# Mutating an antibody Fv against Rpo5

The target is DNA-directed RNA polymerase subunit Rpo5 from *Pyrobaculum aerophilum*: MSRISLGVKEVTVIPREEAKELLKRMKLRPWQLPWIRASDPLAQKAGAKPGDVLKIVRESPTAGEAVVYRLVVPG

We start from this Fv, with its heavy (H:) and light (L:) chains each numbered sequentially: VH: QVQLVESGGGVVQPGRSLRLSCAASGFTFDDYDMHWVRQAPGKGLEWVAVIYDLLPKQYYTDSVKGRFTISRDNSKNTLYLQMNTLRAEDTAVYYCARELRKQLKIYYYILDVWGKGTTVTVSS VL: DIQMTQSPSSLSASVGDRVTITCRASQSIGSYLNWYQQKPGKAPKLLIYAASNLESGVPSRFSGSGSGTDFTLTISSLQPEDFATYYCQQDRDYLLTFGGGTKVEIK

Every structure and outcome here comes from computed predictions, and none from measurement.

## H:D53L and L:R92F

We begin with H:D53L and L:R92F, a predicted loss against the starting design. H:D53, in CDR-H2, forms salt bridges with R16 and K20 on a target helix, while L:R92 only grazes the target's Q44. The mutant cannot be placed reliably on the target. Losing the acid is the likelier cause, though the pair does not separate the effects.

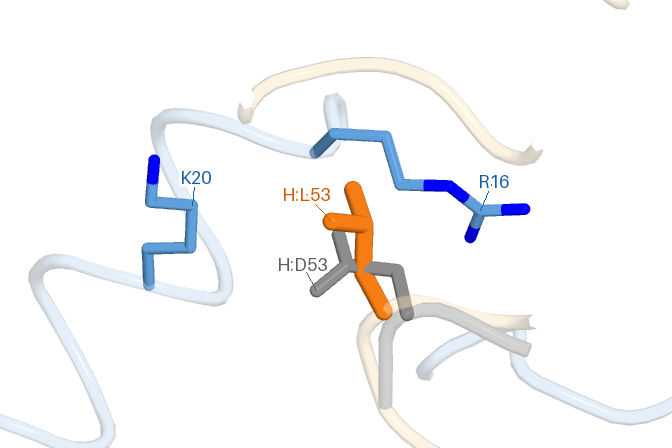
H:D53L beside R16 and K20, with the old side chain gray, the new one orange and target residues blue. Throughout, dashed lines are the polar contacts of just the one model drawn; the text counts only contacts that most of the models share.

## H:D30Y and H:D33T

Together, H:D30Y and H:D33T are predicted to impair binding. Originally, H:D30 makes a backbone hydrogen bond to the target's K20, and H:D33 pairs with its R16. The new binding geometry is uncertain, but threonine cannot form that salt bridge, which may explain the loss.

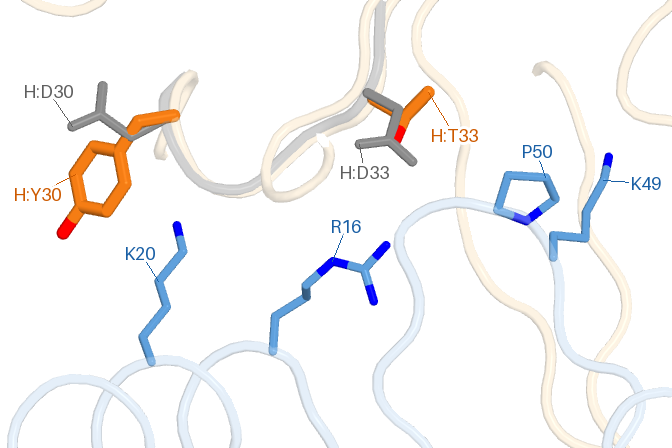
H:D30Y and H:D33T near the target's R16 and K20.

## H:Q103L

H:Q103L alone leaves predicted binding about the same. Neither glutamine nor leucine holds a consistent target contact at this CDR-H3 position. A salt bridge appears between L:D91 and the target's K49 without evident benefit, and the starting design remains the running best.

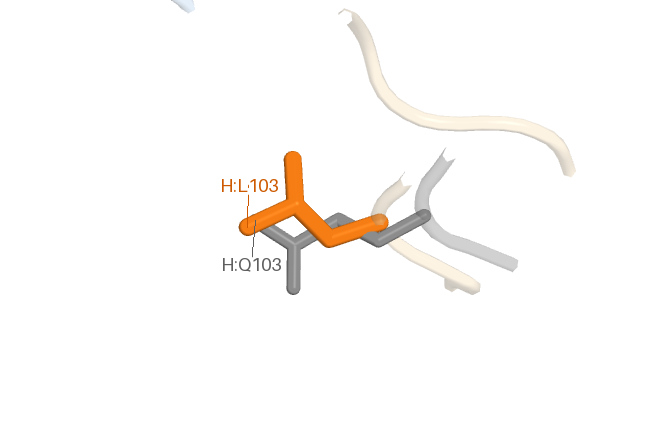
H:Q103L, with no target residue near enough to draw.

## H:E99D

With H:E99D we get a predicted gain and a new running best. The shorter acid gives up its salt bridge with the target's K49, while L:D91 picks up a backbone hydrogen bond to that lysine. The exchange may help, but the contacts do not clearly explain the gain.

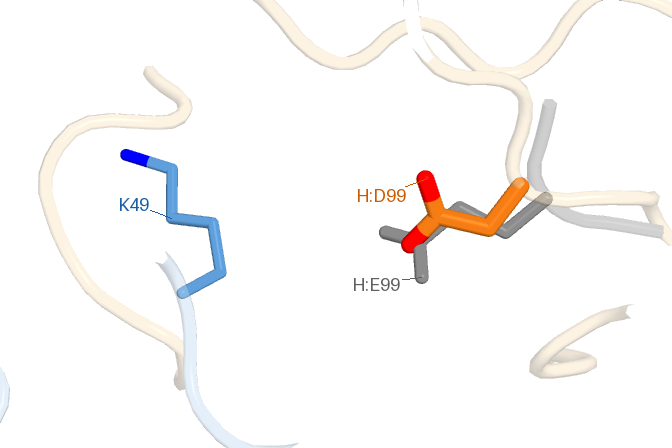
H:E99D and the target's K49.

## H:R101T

H:R101T brings a large predicted loss. This CDR-H3 arginine hydrogen-bonds to the backbone of the target's I14, despite lying near the positive charge of its R16. With threonine, no dependable complex emerges. Perhaps the arginine's long reach to the backbone is worth more than the repulsion costs.

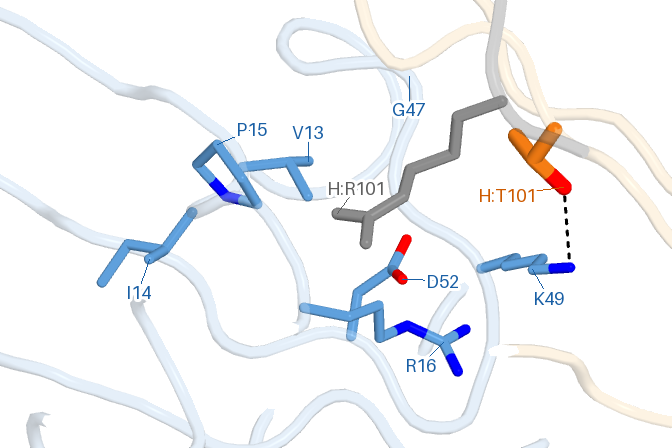
H:R101T near the target's V13, I14, P15 and R16.

## H:D53R and H:Y59G

Combining H:D53R with H:Y59G is predicted to impair binding severely. A positive charge replaces the acid that pairs with the target's R16 and K20, and glycine removes the ring resting on its P74. Repulsion and lost packing are both plausible, although the mutant's placement is too uncertain to show either.

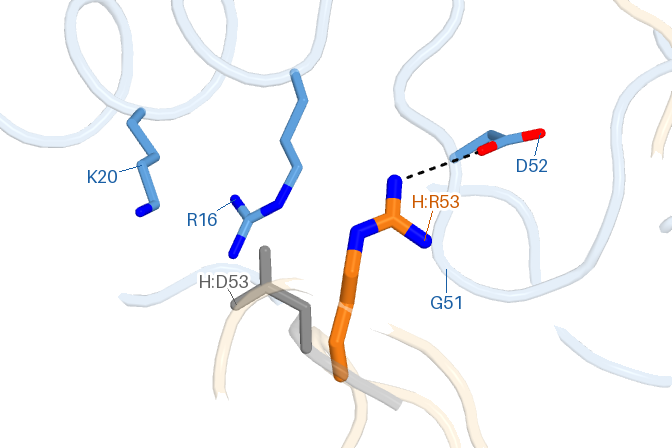
H:D53R with the target's R16, K20, G51 and D52.

## H:R101W and H:I106T

Next come H:R101W and H:I106T, a large predicted loss. In the running best, H:R101 reaches the backbone of the target's I14, and H:I106 lies against its A46 and G47. We have no trustworthy view of the new contacts. Tryptophan, like threonine before it, may be a poor substitute for arginine's flexible donor, but H:I106T could contribute too.

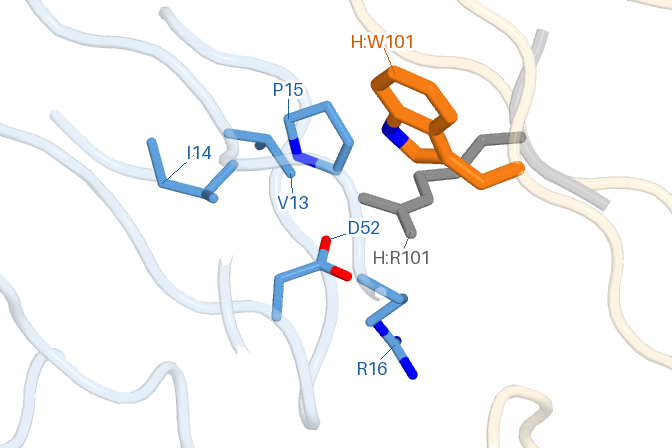
H:R101W beside the target's V13, I14, P15 and R16.

## H:Y52W and H:I106W

H:Y52W with H:I106W is predicted to impair binding sharply. H:Y52 sits against the target's P50, and H:I106 against its A46 and G47. With tryptophans, the Fv finds no convincing position. These sites may lack room for bigger rings, though we cannot say which matters.

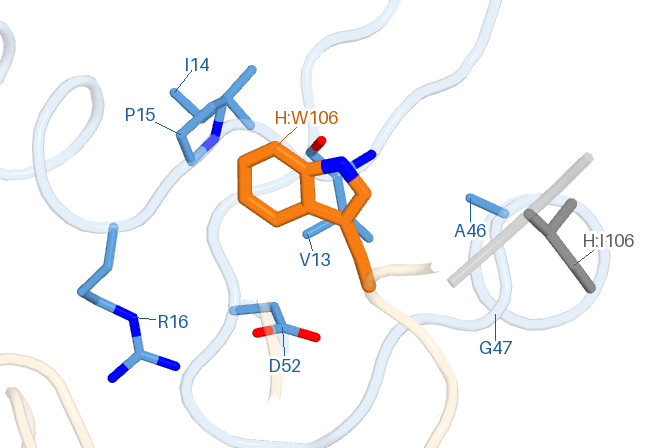
H:I106W, overlaid on the earlier design's pose, near the target's V13, A46 and G47.

## H:Y109V and L:D91I

A large predicted loss follows from H:Y109V and L:D91I. H:Y109 lies against the target's K49 and D52 and hydrogen-bonds to the latter, while L:D91 makes a backbone hydrogen bond to that same K49. The mutant's contacts are unresolved, but branched hydrocarbons seem ill suited to this charged patch.

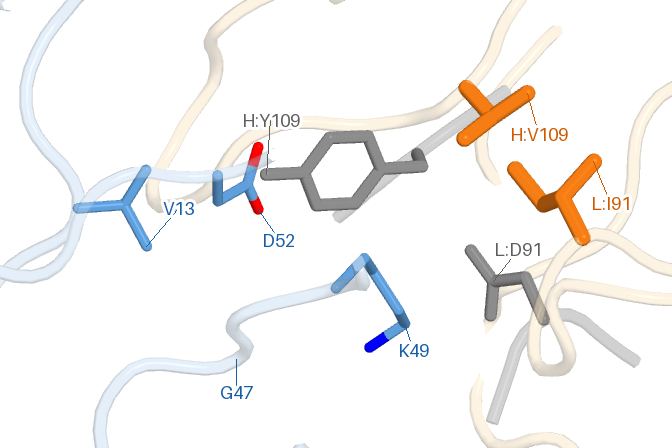
H:Y109V and L:D91I with the target's G47, K49 and D52.

## H:L54W and H:I106F

For H:L54W plus H:I106F, the predicted loss is large. H:L54 nestles among the target's R16, K20 and P30, and H:I106 covers its A46 and G47. Both become aromatic, and no reliable arrangement results. Crowding at either site is a reasonable guess.

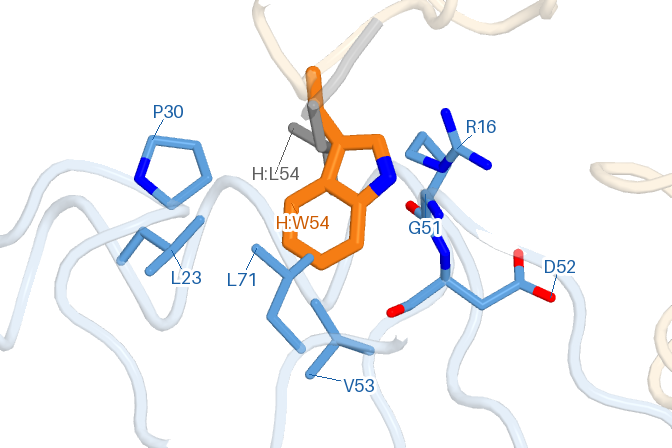
H:L54W, overlaid on the earlier design's pose, near the target's R16, L23 and P30.

## H:L54Y and H:Y107W

H:L54Y and H:Y107W are predicted to impair binding greatly. Besides replacing that same leucine, this design enlarges H:Y107, which touches the target's V13 and shares a backbone-to-backbone hydrogen bond with its A46. The new interface is uncertain. Excess bulk may again be responsible, but neither ring at H:54 has been tested alone.

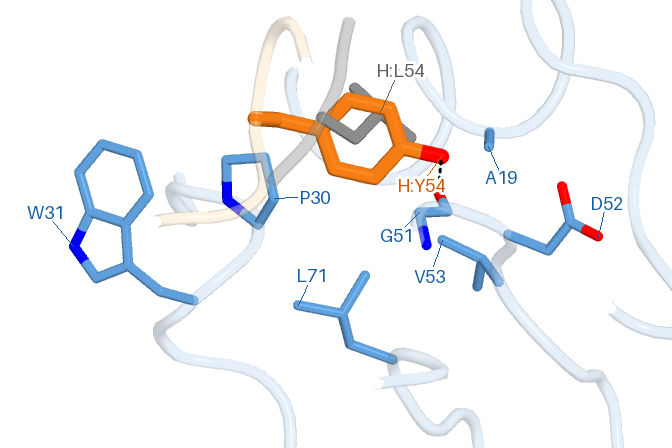
H:L54Y near the target's A19, P30 and W31.

## H:Y52F and H:L104G

Pairing H:Y52F with H:L104G gives a predicted gain, and both join H:E99D in the running best. Phenylalanine keeps the contact with the target's P50, suggesting that the ring suffices without its hydroxyl. H:104 has no lasting target contact before or after, and H:L54 loses its packing against the target's K20. Glycine might let CDR-H3 settle more comfortably, but the contacts leave the gain unexplained.

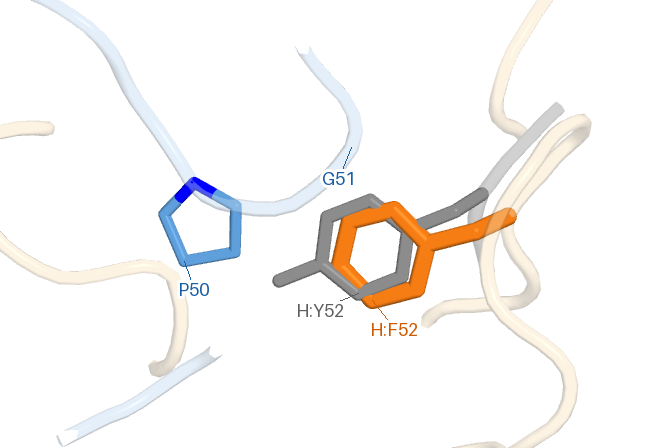
H:Y52F beside the target's P50 and G51.

## H:D30Y and H:L55I

H:D30Y returns with H:L55I, and the result is a large predicted loss. Tyrosine preserves the backbone hydrogen bond to the target's K20. Isoleucine still meets the target's P50 and G51 but no longer reaches its L71. Branching closer to the backbone may spoil that hydrophobic fit, although removing an acid near a lysine could also hurt: both designs carrying H:D30Y lose ground.

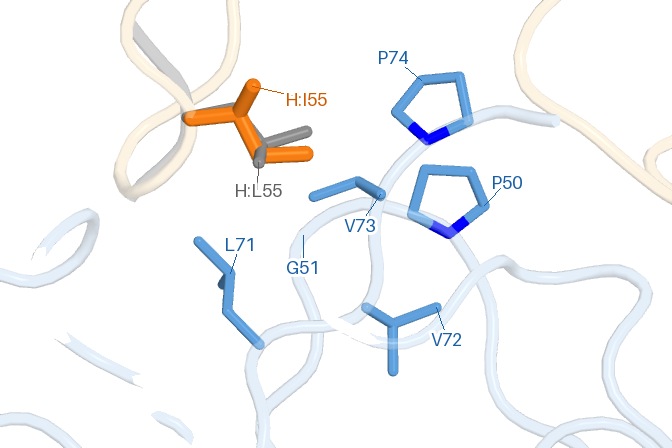
H:L55I with the target's P50, G51 and L71.

## H:D31Q and H:D53S

The mutations H:D31Q and H:D53S are predicted to impair binding. H:31 trades its salt bridge with the target's K20 for packing against its E17. At H:53, salt bridges to the target's R16 and K20 give way to a hydrogen bond with that arginine. H:L54 regains contact with the lysine, yet neutral contacts apparently cannot replace the charge pairing.

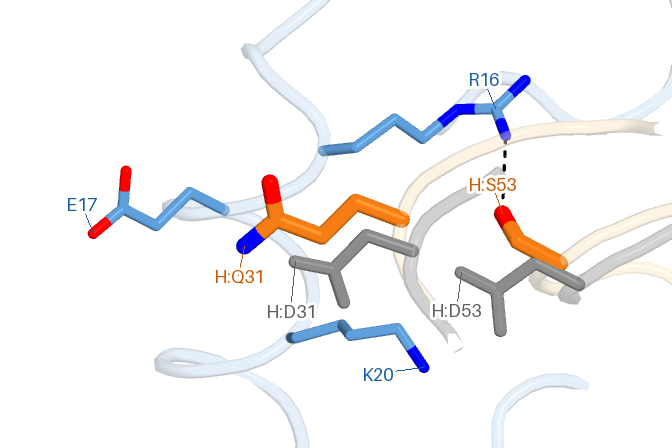
H:D31Q and H:D53S facing the target's R16, E17 and K20.

## H:D99E and H:Y107A

H:D99E and H:Y107A are predicted to improve binding, and we carry both forward. The restored glutamate recovers its salt bridge with the target's K49. Alanine still touches the target's V13 and makes a backbone-to-backbone hydrogen bond with its A46, while H:R101 also gains contact with that valine. A small side chain may help the loop lie close, though tyrosine allowed the same bond in an earlier design. Since the opposite swap at H:99 was also a predicted gain, neither acid is consistently preferable.

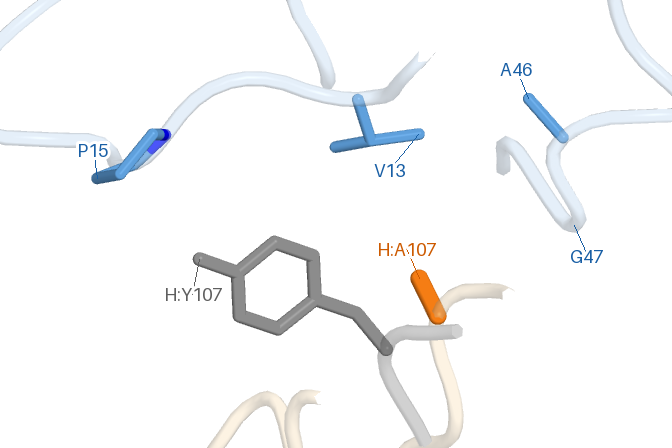
H:Y107A with the target's V13, P15, A46 and G47.

## H:Q103L and L:Y94F

Now H:Q103L comes with L:Y94F, a predicted gain that updates the running best. Where glutamine only brushed the target's V13, leucine packs against its V13 and P15. L:F94 retains the tyrosine's contacts with the target's P50 and P74. Elsewhere, H:D31 gains packing with the target's R16, while H:R101 leaves its V13 and H:I106 its A46.

Recall that H:Q103L alone made no real difference earlier. The intervening loop mutations may have brought this nonpolar patch within reach, but L:Y94F could also account for the gain.

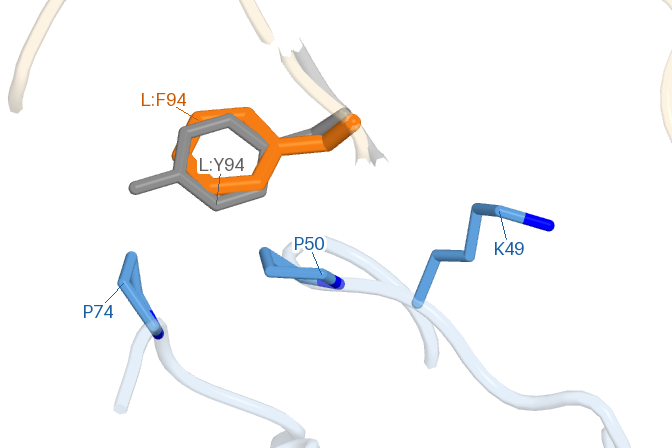
L:Y94F beside the target's K49, P50 and P74.

## H:F52Y and H:Y59Q

From H:F52Y and H:Y59Q we get a predicted loss. Tyrosine at H:52 keeps contact with the target's P50 but loses its G51, and glutamine at H:59 merely skims the target's P74, where the ring had packed. Both add polarity around these prolines, and the thinner packing may explain the result.

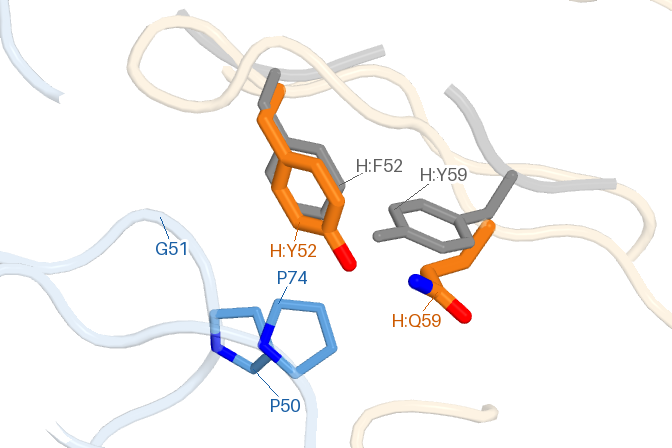
H:F52Y and H:Y59Q with the target's P50, G51 and P74.

## H:L100G and L:N53R

H:L100G with L:N53R is predicted to improve binding and becomes the running best. Neither position holds a persistent target contact, before or after, so the contacts offer no explanation. An indirect effect on loop shape or overall charge is possible.

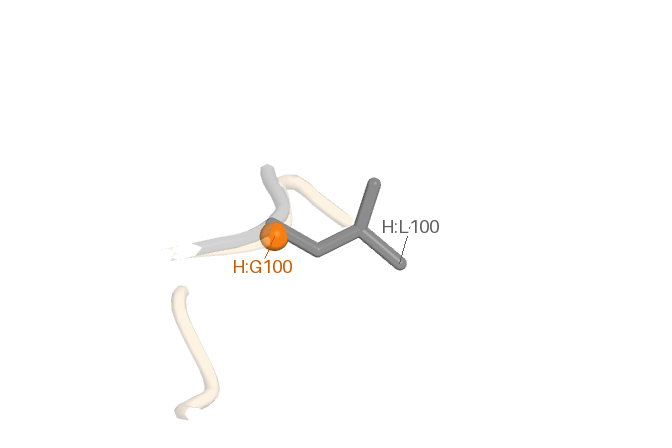
H:L100G, with no target residue close enough to show.

## The resulting Fv

That design is the overall best, a large predicted gain over the start: VH: QVQLVESGGGVVQPGRSLRLSCAASGFTFDDYDMHWVRQAPGKGLEWVAVIFDLLPKQYYTDSVKGRFTISRDNSKNTLYLQMNTLRAEDTAVYYCAREGRKLGKIAYYILDVWGKGTTVTVSS VL: DIQMTQSPSSLSASVGDRVTITCRASQSIGSYLNWYQQKPGKAPKLLIYAASRLESGVPSRFSGSGSGTDFTLTISSLQPEDFATYYCQQDRDFLLTFGGGTKVEIK

It carries H:Y52F, H:L100G, H:Q103L, H:L104G, H:Y107A, L:N53R and L:Y94F, with H:99 back at its original glutamate. Its interface is predicted with confidence.

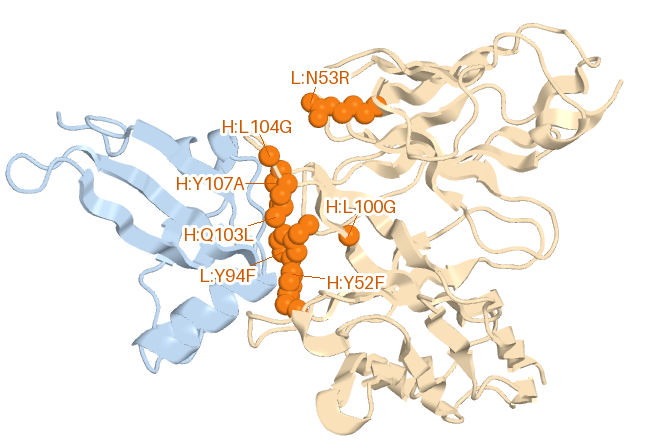
The whole final complex, with the target pale blue, the binder pale orange and side chains that differ from the start as orange spheres.

## What Rpo5 wants from a binder

The predictions favor acids facing the target's R16 and K20. H:D31, H:D33 and H:D53 supply the salt bridges, supported by a backbone hydrogen bond from H:D30. They also favor keeping H:R101, which ends up packed against the target's R16 despite their like charges.

Around the target's prolines, they favor well-fitted nonpolar side chains. H:F52, H:L55 and L:F94 gather on its P50, with H:L55 extending to its L71 and L:F94 to its P74. H:L54 meets its P30, and H:L103 covers its V13 and P15.

Along the target's stretch from A46 to D52, hydrogen bonding appears important. Small H:A107 bonds through its backbone, H:Y109 bonds to the target's G47 backbone and D52, and L:D91 engages its K49. Glycine is accommodated at H:100 and H:104, which lack stable target contacts.

The predictions argue against neutralizing or reversing the acids, replacing H:R101 or H:Y109, and adding bulk at H:52, H:54, H:106 or H:107. Most of that evidence comes from paired mutations, so individual preferences remain tentative. Overall, they favor charge pairing at the helix, snug packing around the prolines and a CDR-H3 with less bulk.